# Reading a minibinder's interface with an XRE family regulator

The target is an XRE family transcriptional regulator from Bacillota, or possibly one domain of it: MTERQKLIAYKQTVQAAKNKLKQMSGISILELLEHNENPGLNEMFSAYTTTFGNDIEPYSKLSYQSPAETVYSWLIGTMDLKENDEYYFYCGIWCRIKLLDLRLAIPSLWLHNGNTKGFLLAETDLNRMLEAGSDSRDEYHYLIDIWNYSEQRNY

The starting design is a minibinder of 69 residues: SEEEELDEEQLDLLPQIGALILSGRRGFKASEANEPDPDIRRDVSLVERLKEVLARRRAHARARAARSQ

A model of the two together, with the target as the first chain:
């Protein structure tokens, strides 16, 4: 891929992320991060993604047949999501968000990628990744992964 | 320098692996030596390359720390 083609692909990714963010409710978008703006976050994300392809048990799982209110309560309770907390949110790029109204924010996060339910957050102190959604590890359950980075931070 | 090349490679790999998160494909089984699905082989290769990039980055960071002691 040429340097021009890489730039075009990046700009398309940024525009797609902005379009998704415009459809979300109950959050404040505090910052859109440029690709190399937060090296610590990139390092944490790199470390997290190296767990992919491993047969790792999720932190928690919930049947796809659960009613929406059960999914909502499971997400906020298991991930300990609170109003006024800030996170980095991955939507093709990283952005910093603040949760204002959980009743609106959680459905927005859960559905931000259309029919692929789920979302990925990083704590702003770069200690944990928090991921919820469907993936190929399980055909019948939504999964939550809570991953502690602080044990791998030393370089 | 090798450090600059590793930084650039990390930045190139992350969007490709990020697509696994957005598509729900993170749960592939990487242990199979003769995986016939080319999409799974590509995903395994991306993760394995990122692991190598991280290991080399950490080696450079350790060397820098040792020189400052």
């Amino acid at each position: 891929m040429t340097e021009r083609q890489k730039l075009i692909a990046y700009k398309q990714t940024v525009q797609a992320a902005k379009n998704k963010l415009k459809q979300m409710s109950g959050i404040s978008i505090l910052e859109l991060l440029e690709h190399n703006e937060n090296p610590g976050l990139n390092e944490m994300f790199s470390a997290y993604t190296t767990t992919f392809g491993n047969d790792i048990e999720p932190y928690s799982k919930l049947s796809y047949q659960s009613p929406a209110e059960t999914v909502y309560s499971w997400l906020i309770g298991t991930m300990d999501l609170k109003e006024n907390d800030e996170y980095y949110f991955y939507c093709g790029i990283w952005c910093r968000i603040k949760l204002l109204d959980l009743r609106l924010a959680i459905p927005s996060l859960w559905l931000h990628n259309g029919n692929t339910k789920g979302f990925l957050l990083a704590e702003t102190d770069l200690n944990r990744m928090l991921e919820a959604g469907s993936d190929s590890r399980d055909e019948y359950h939504y999964l939550i992964d809570i991953w502690n980075y602080s044990e791998q931070r030393n370089y | 320098s090798e450090e600059e090349e590793l930084d650039e490679e990390q930045l190139d790999l992350l969007p490709q692996i990020g697509a696994l998160i957005l598509s729900g494909r993170r749960g592939f089984k990487a242990s199979e030596a003769n995986e016939p699905d080319p999409d799974i082989r590509r995903d395994v290769s991306l993760v394995e390359r990122l692991k190598e990039v991280l290991a080399r980055r950490r080696a450079h960071a350790r060397a820098r720390a040792a020189r400052s002691q």

The site centers on a target helix carrying N42, E43, F45, S46, T49 and T50, and on F52 and G53 in the loop that follows. Nearby are the target's Y90 and L120, and a polar patch made of E131, D135, S136, R137 and D145.

The binder's first helix lays L14, I17 and I21 across the stretch from target N42 to F52. The binder's next loop reaches the polar patch, and its third helix runs past target E43 and T50. All structures and effects described here come from a structural model, so they are plausible predictions that no experiment has checked.

Each mutant is compared with the working design, the best-ranked sequence up to that point.

## I21R + K29Y

Predicted affinity falls sharply with I21R + K29Y. In the starting design, I21 on the binder's first helix nestles against target F45, F52 and L120, while K29 in the binder's loop only grazes target G53 and D55. The mutant cannot be placed reliably on the target. Putting a charged arginine among hydrophobic residues is the likelier problem, though the pair leaves the blame unassigned.

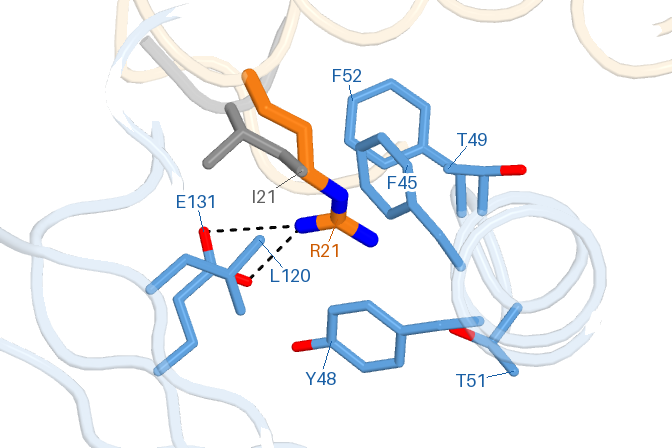
I21R near target F45, F52 and L120, with the old side chain in gray, the new one in orange and target residues in blue. Here and below, any dashes link polar atoms that lie close in one sampled model; the description keeps to bonds found in a majority of the models.

## R57W

R57W is expected to reduce affinity greatly. From the binder's third helix, R57 forms a salt bridge with target E43. Tryptophan still rests against that glutamate but cannot pair with its charge, and binder I17 also loses its packing on target F52. The positive charge seems to matter more here than bulk.

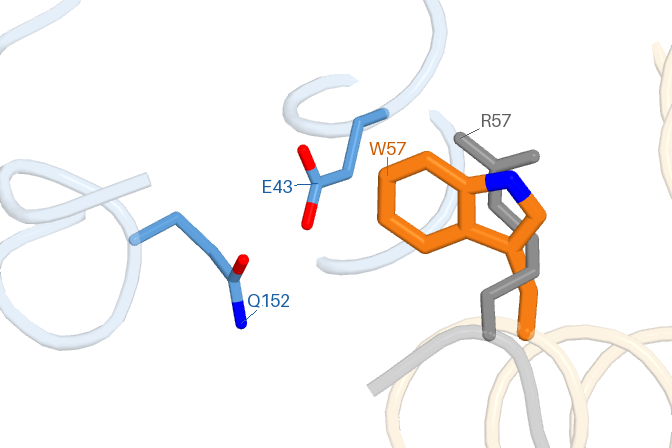
R57W beside target E43 and Q152.

## G18V

The calculation strongly disfavors G18V. Binder G18 sits in the first helix, just brushing target F45 and Y90, and with valine there no dependable bound structure emerges. Glycine's lack of a side chain probably lets the helix lie close to these rings, leaving too little room for a branched residue.

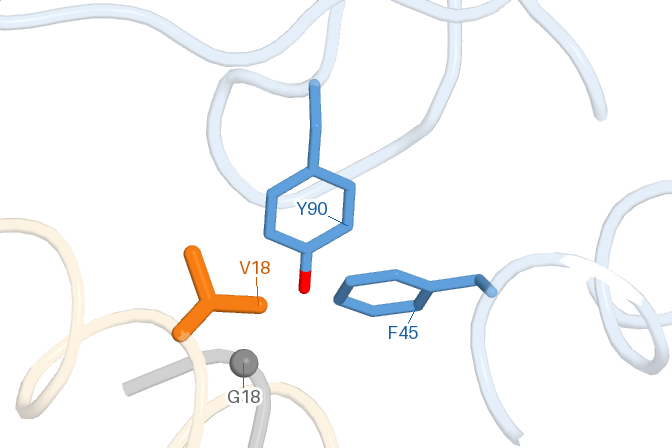
G18V with target F45 and Y90.

## K29E + L50Y

K29E + L50Y brings a large predicted loss. Binder K29 lies at the rim near target D55, and L50 on the third helix packs against target S46. The mutant's position is uncertain. Glutamate might be repelled by D55, or tyrosine might crowd the target helix, but the two effects cannot be separated.

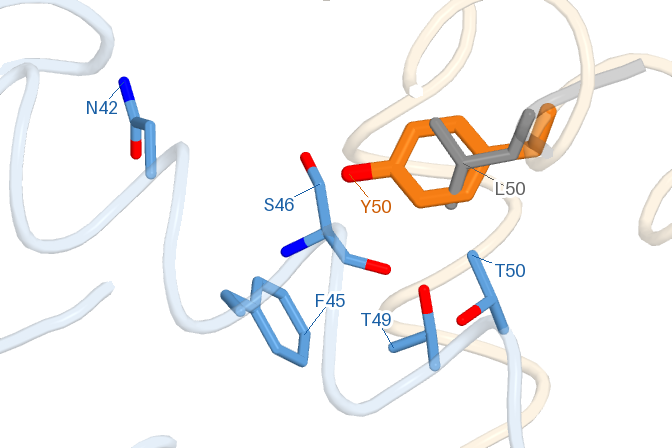
L50Y laid onto the earlier design's pose, near target S46, T49 and T50.

## L20Q + G27R

Together, L20Q + G27R are predicted to be very harmful. Binder L20 makes only glancing contact with target F52, while the backbone of G27, in the binder's loop, hydrogen-bonds to target S136. There is no trustworthy structure of the mutant to inspect. Glutamine makes the helix edge more polar and arginine adds positive charge near target R137, and either could contribute.

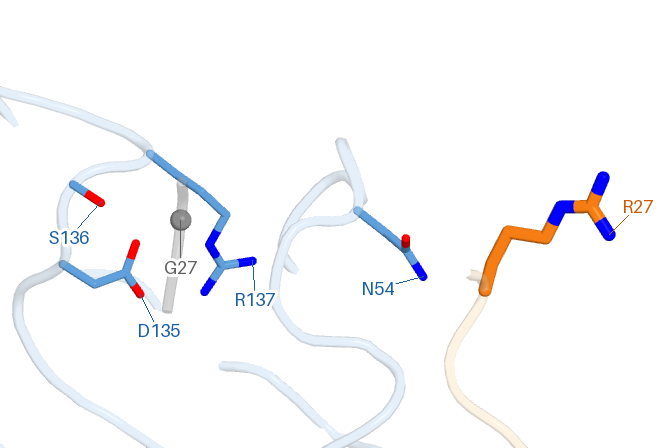
G27R superimposed on the earlier design's pose, with target D135, S136 and R137.

## G18V + A30Q

With G18V + A30Q, predicted affinity drops steeply. A30, in the binder's second helix, originally shares a backbone hydrogen bond with target G53, and the mutant has no clear binding arrangement. G18V alone is enough for a large predicted loss, so this pair says little about glutamine at position 30.

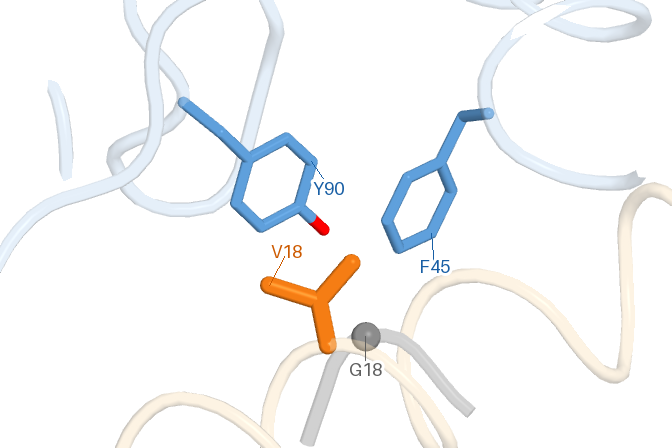
The G18V change of this pair, next to target F45 and Y90.

## L14S + R26F

L14S + R26F is strongly disfavored by the calculation. Binder L14 packs against target N42, F45 and S46. R26, in the binder's loop, forms salt bridges with target E131 and D145 and hydrogen bonds with Y48 and T51. Serine gives up most of leucine's nonpolar surface, and phenylalanine cannot make arginine's polar side-chain contacts. The mutant's placement is unresolved, as is each change's share of the damage.

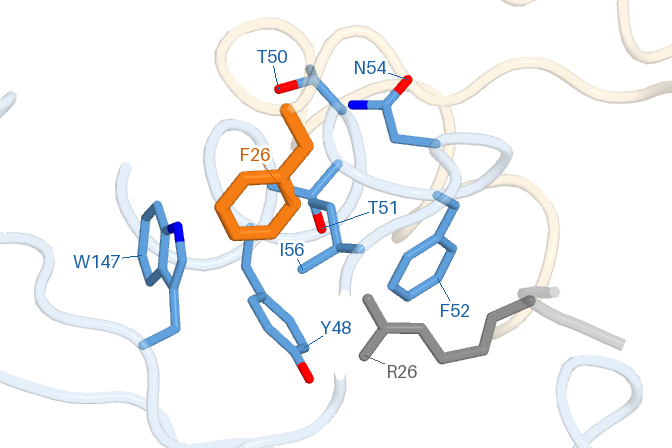
R26F laid onto the earlier design's pose, near target Y48, T51 and F52.

## P15K + L20Y

A large predicted loss follows from P15K + L20Y. Both positions are on the fringe of the binder's first helix, with P15 skimming target Y90 and L20 skimming F52. The mutant yields no reliable complex, and such light contacts do not explain so large an effect.

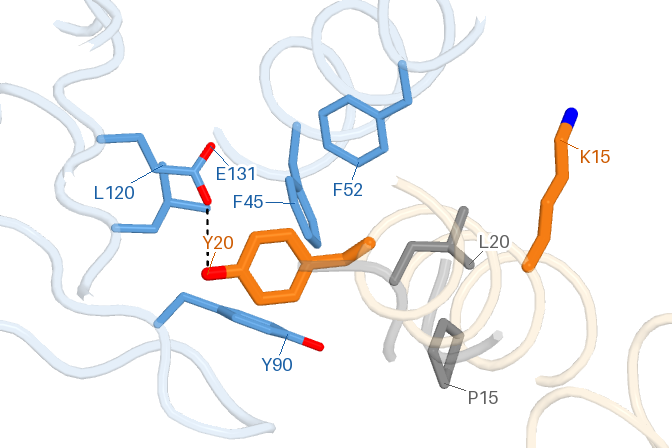
P15K and L20Y with target F45, F52 and Y90.

## P15S

P15S is expected to enhance affinity, and it becomes the working design. Serine, like proline, hardly meets target Y90, so the benefit looks indirect. Binder L22 gains packing on target C91, and binder K29 now hydrogen-bonds to Y48 and leans on F52. In exchange, binder L11 loses target N36, I21 loses L120, and D12 loses its salt bridge to K6.

Proline cannot donate a backbone hydrogen bond, so replacing it with a small residue may let the first helix settle differently.

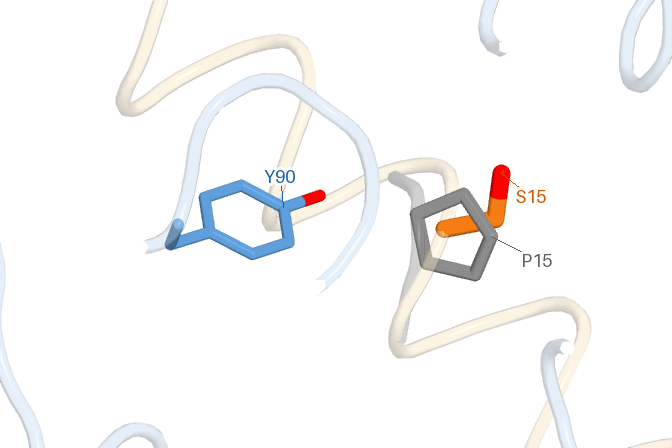
P15S beside target Y90.

## L14K

Predicted affinity plunges with L14K. The binder's leucine lies against target N42, F45 and S46, whereas the lysine mutant finds no convincing fit. A charge is probably costly in this sheltered spot beside an aromatic ring.

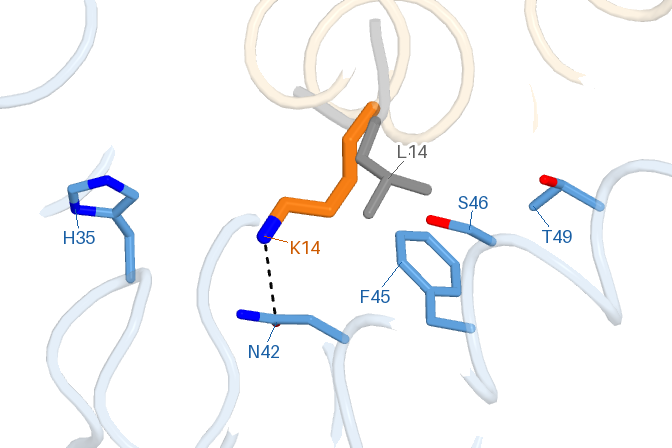
L14K among target N42, F45 and S46.

## L14A

L14A is predicted to be harmful, though less so than lysine. Alanine keeps contact with target F45 and S46 but no longer reaches N42. Elsewhere, binder I21 comes away from target F45, L22 from C91 and K29 from Y48. New contacts from binder Q10, L20 and G24 apparently do not compensate. Alanine seems to have suitable chemistry but too little volume.

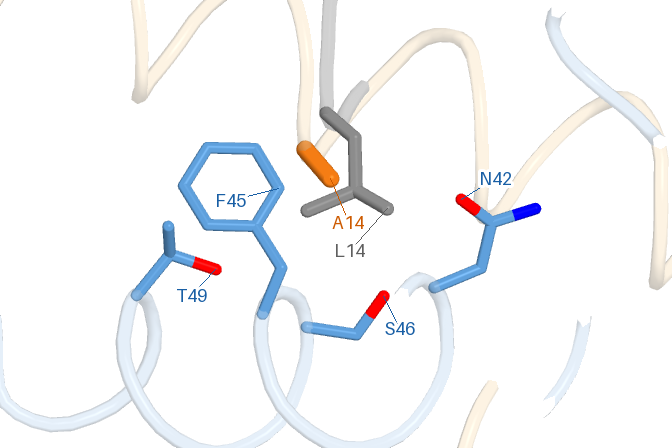
L14A facing target N42, F45, S46 and T49.

## D7V

D7V gives a predicted gain and joins P15S in the working design. Near the start of the binder's first helix, aspartate has no lasting contact with the target, and valine only brushes N36. The neighbors do more: binder E8 gains a hydrogen bond to target H35, and binder L11 packs on N36 again, although a backbone bond between binder K29 and target G53 disappears. Removing a charge from this acidic stretch may help it approach the target's loop.

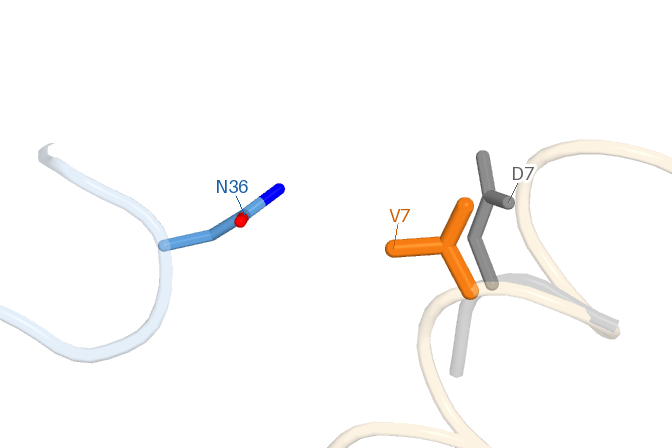
D7V next to target N36.

## R26Y

R26Y leaves predicted affinity about where it was, and the working design keeps arginine. Here binder R26 forms salt bridges with target E131, D135 and D145, hydrogen-bonds to Y48 and packs on F52. Tyrosine merely grazes S136.

The contacts do not explain why losing so much costs so little. Perhaps arginine's attractions are offset by repulsion from target R137 and the cost of shedding water. The result also hints that serine may be the main problem in L14S + R26F.

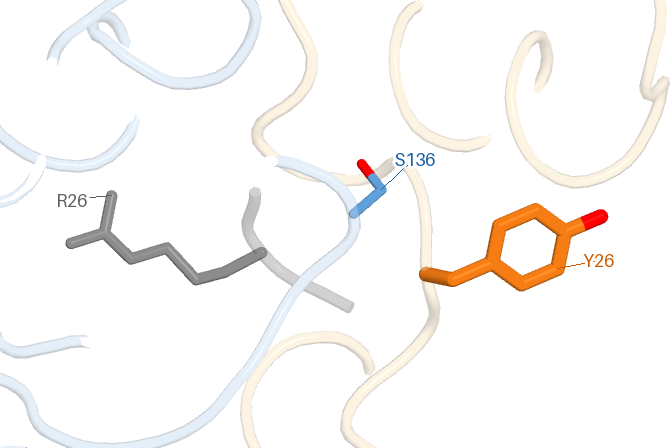
R26Y near target S136, with the old binder laid onto the new pose.

## Q10Y + K51Y

Q10Y + K51Y is expected to reduce affinity substantially. Binder Q10 hydrogen-bonds to target E43 and S46, and K51 on the third helix rests on target T50. Both tyrosines find partners: Y10 bonds to the backbone of target N42 and E43 and packs on N42 and S46, while Y51 packs on T50 and bonds to its backbone.

However, binder E8 loses target H35, L11 loses N42 and G27 loses S136. Accommodating one or both rings may pull the rest of the interface out of place.

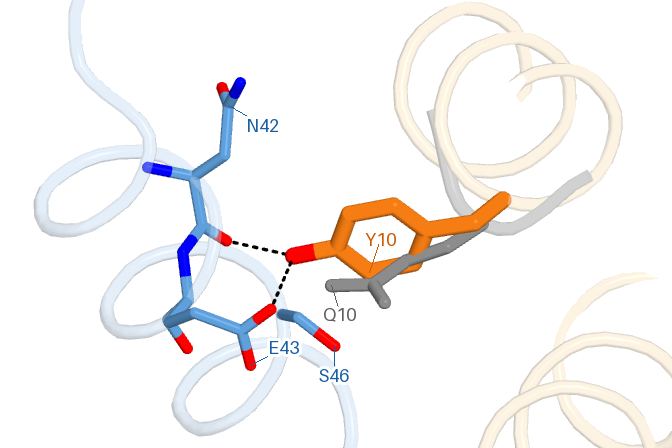
Q10Y with target N42, E43 and S46.

## G27E

G27E is predicted to be harmless but brings no clear advantage, so it is not carried forward. Glutamate preserves the binder's backbone hydrogen bond to target S136, and binder R26 adds its own. A backbone contact can survive a new side chain, so glycine is evidently not required here. That makes the loss of glycine alone an unlikely explanation for L20Q + G27R.

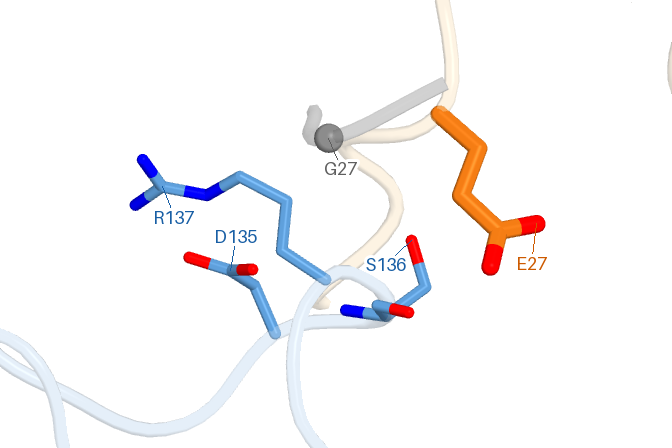
G27E alongside target D135, S136 and R137.

## L14V + L22P

Predicted affinity rises with L14V + L22P, and both changes enter the working design. Binder V14 holds on to target F45 and S46 while giving up N42. At the end of the first helix, L22 packs on target Y90 and C91, with a backbone hydrogen bond to N113. Proline instead packs on N113, and its backbone bonds to T116.

Binder Q10 gains packing on target S46, I21 reaches Y90 and G24 forms a backbone bond with S136, while binder L50 and L54 leave S46. This suggests a shift in how the binder sits, which this pair alone cannot trace to either change.

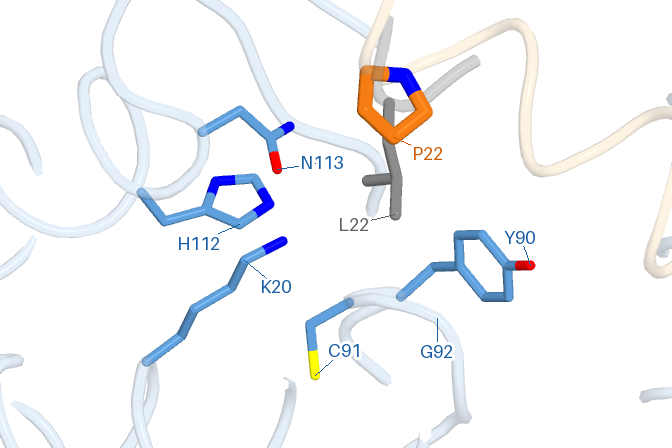
L22P near target Y90, C91 and N113.

## V14L

Restoring leucine with V14L is disfavored by the calculation, so valine stays. Leucine reaches target N42 again and binder L50 and L54 return to S46, but binder Q10 loses its packing there. With P22 held constant, this comparison isolates a preference for valine, even though leucine touches more of the target. The shorter branched side chain may let the first helix sit more snugly while filling space that alanine leaves empty.

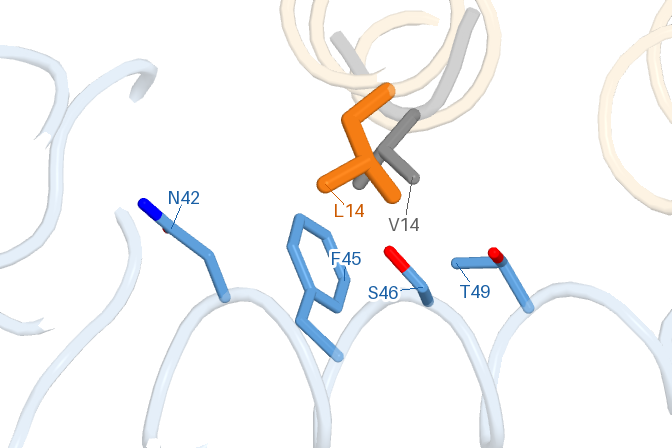
V14L against target N42, F45, S46 and T49.

## D7V + L14V + P15S + L22P

The best design overall combines these four changes, and it ranks far above the start with a confidently predicted interface: SEEEELVEEQLDLVSQIGALIPSGRRGFKASEANEPDPDIRRDVSLVERLKEVLARRRAHARARAARSQ

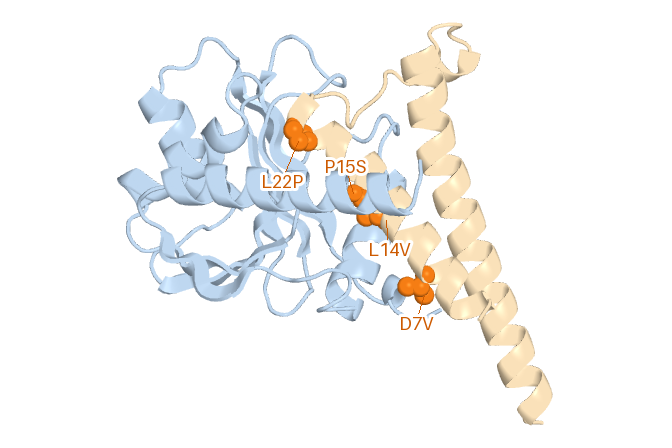
The whole final complex, with the target in pale blue, the binder in pale orange and the side chains that differ from the start as orange spheres.

## What this target wants from a binder

The predictions favor a first helix with a compact, nonpolar face toward target F45 and F52, carried by binder positions 14, 17 and 21. Position 14 does best with a medium hydrophobic residue: valine beats leucine alongside P22, while alanine and especially lysine fall below leucine. The best design keeps isoleucine at 17 and 21, and glycine at 18, where valine is strongly disfavored.

Around that core, the calculation prefers valine to aspartate at binder position 7 and serine to proline at 15. Proline fits at 22, though its own contribution is unknown. Target E43 appears to want polar partners, with binder R57 supplying the opposite charge and Q10 a hydrogen bond. The binder's loop holds target G53 and S136 largely through its backbone, and it tolerates tyrosine at 26 or glutamate at 27.

The predictions argue against putting charge on the hydrophobic face, crowding position 18 or trading the salt bridge at 57 for a ring. Tyrosines at binder positions 10, 20, 50 and 51 also deserve caution, although each appears only as half of a disfavored pair.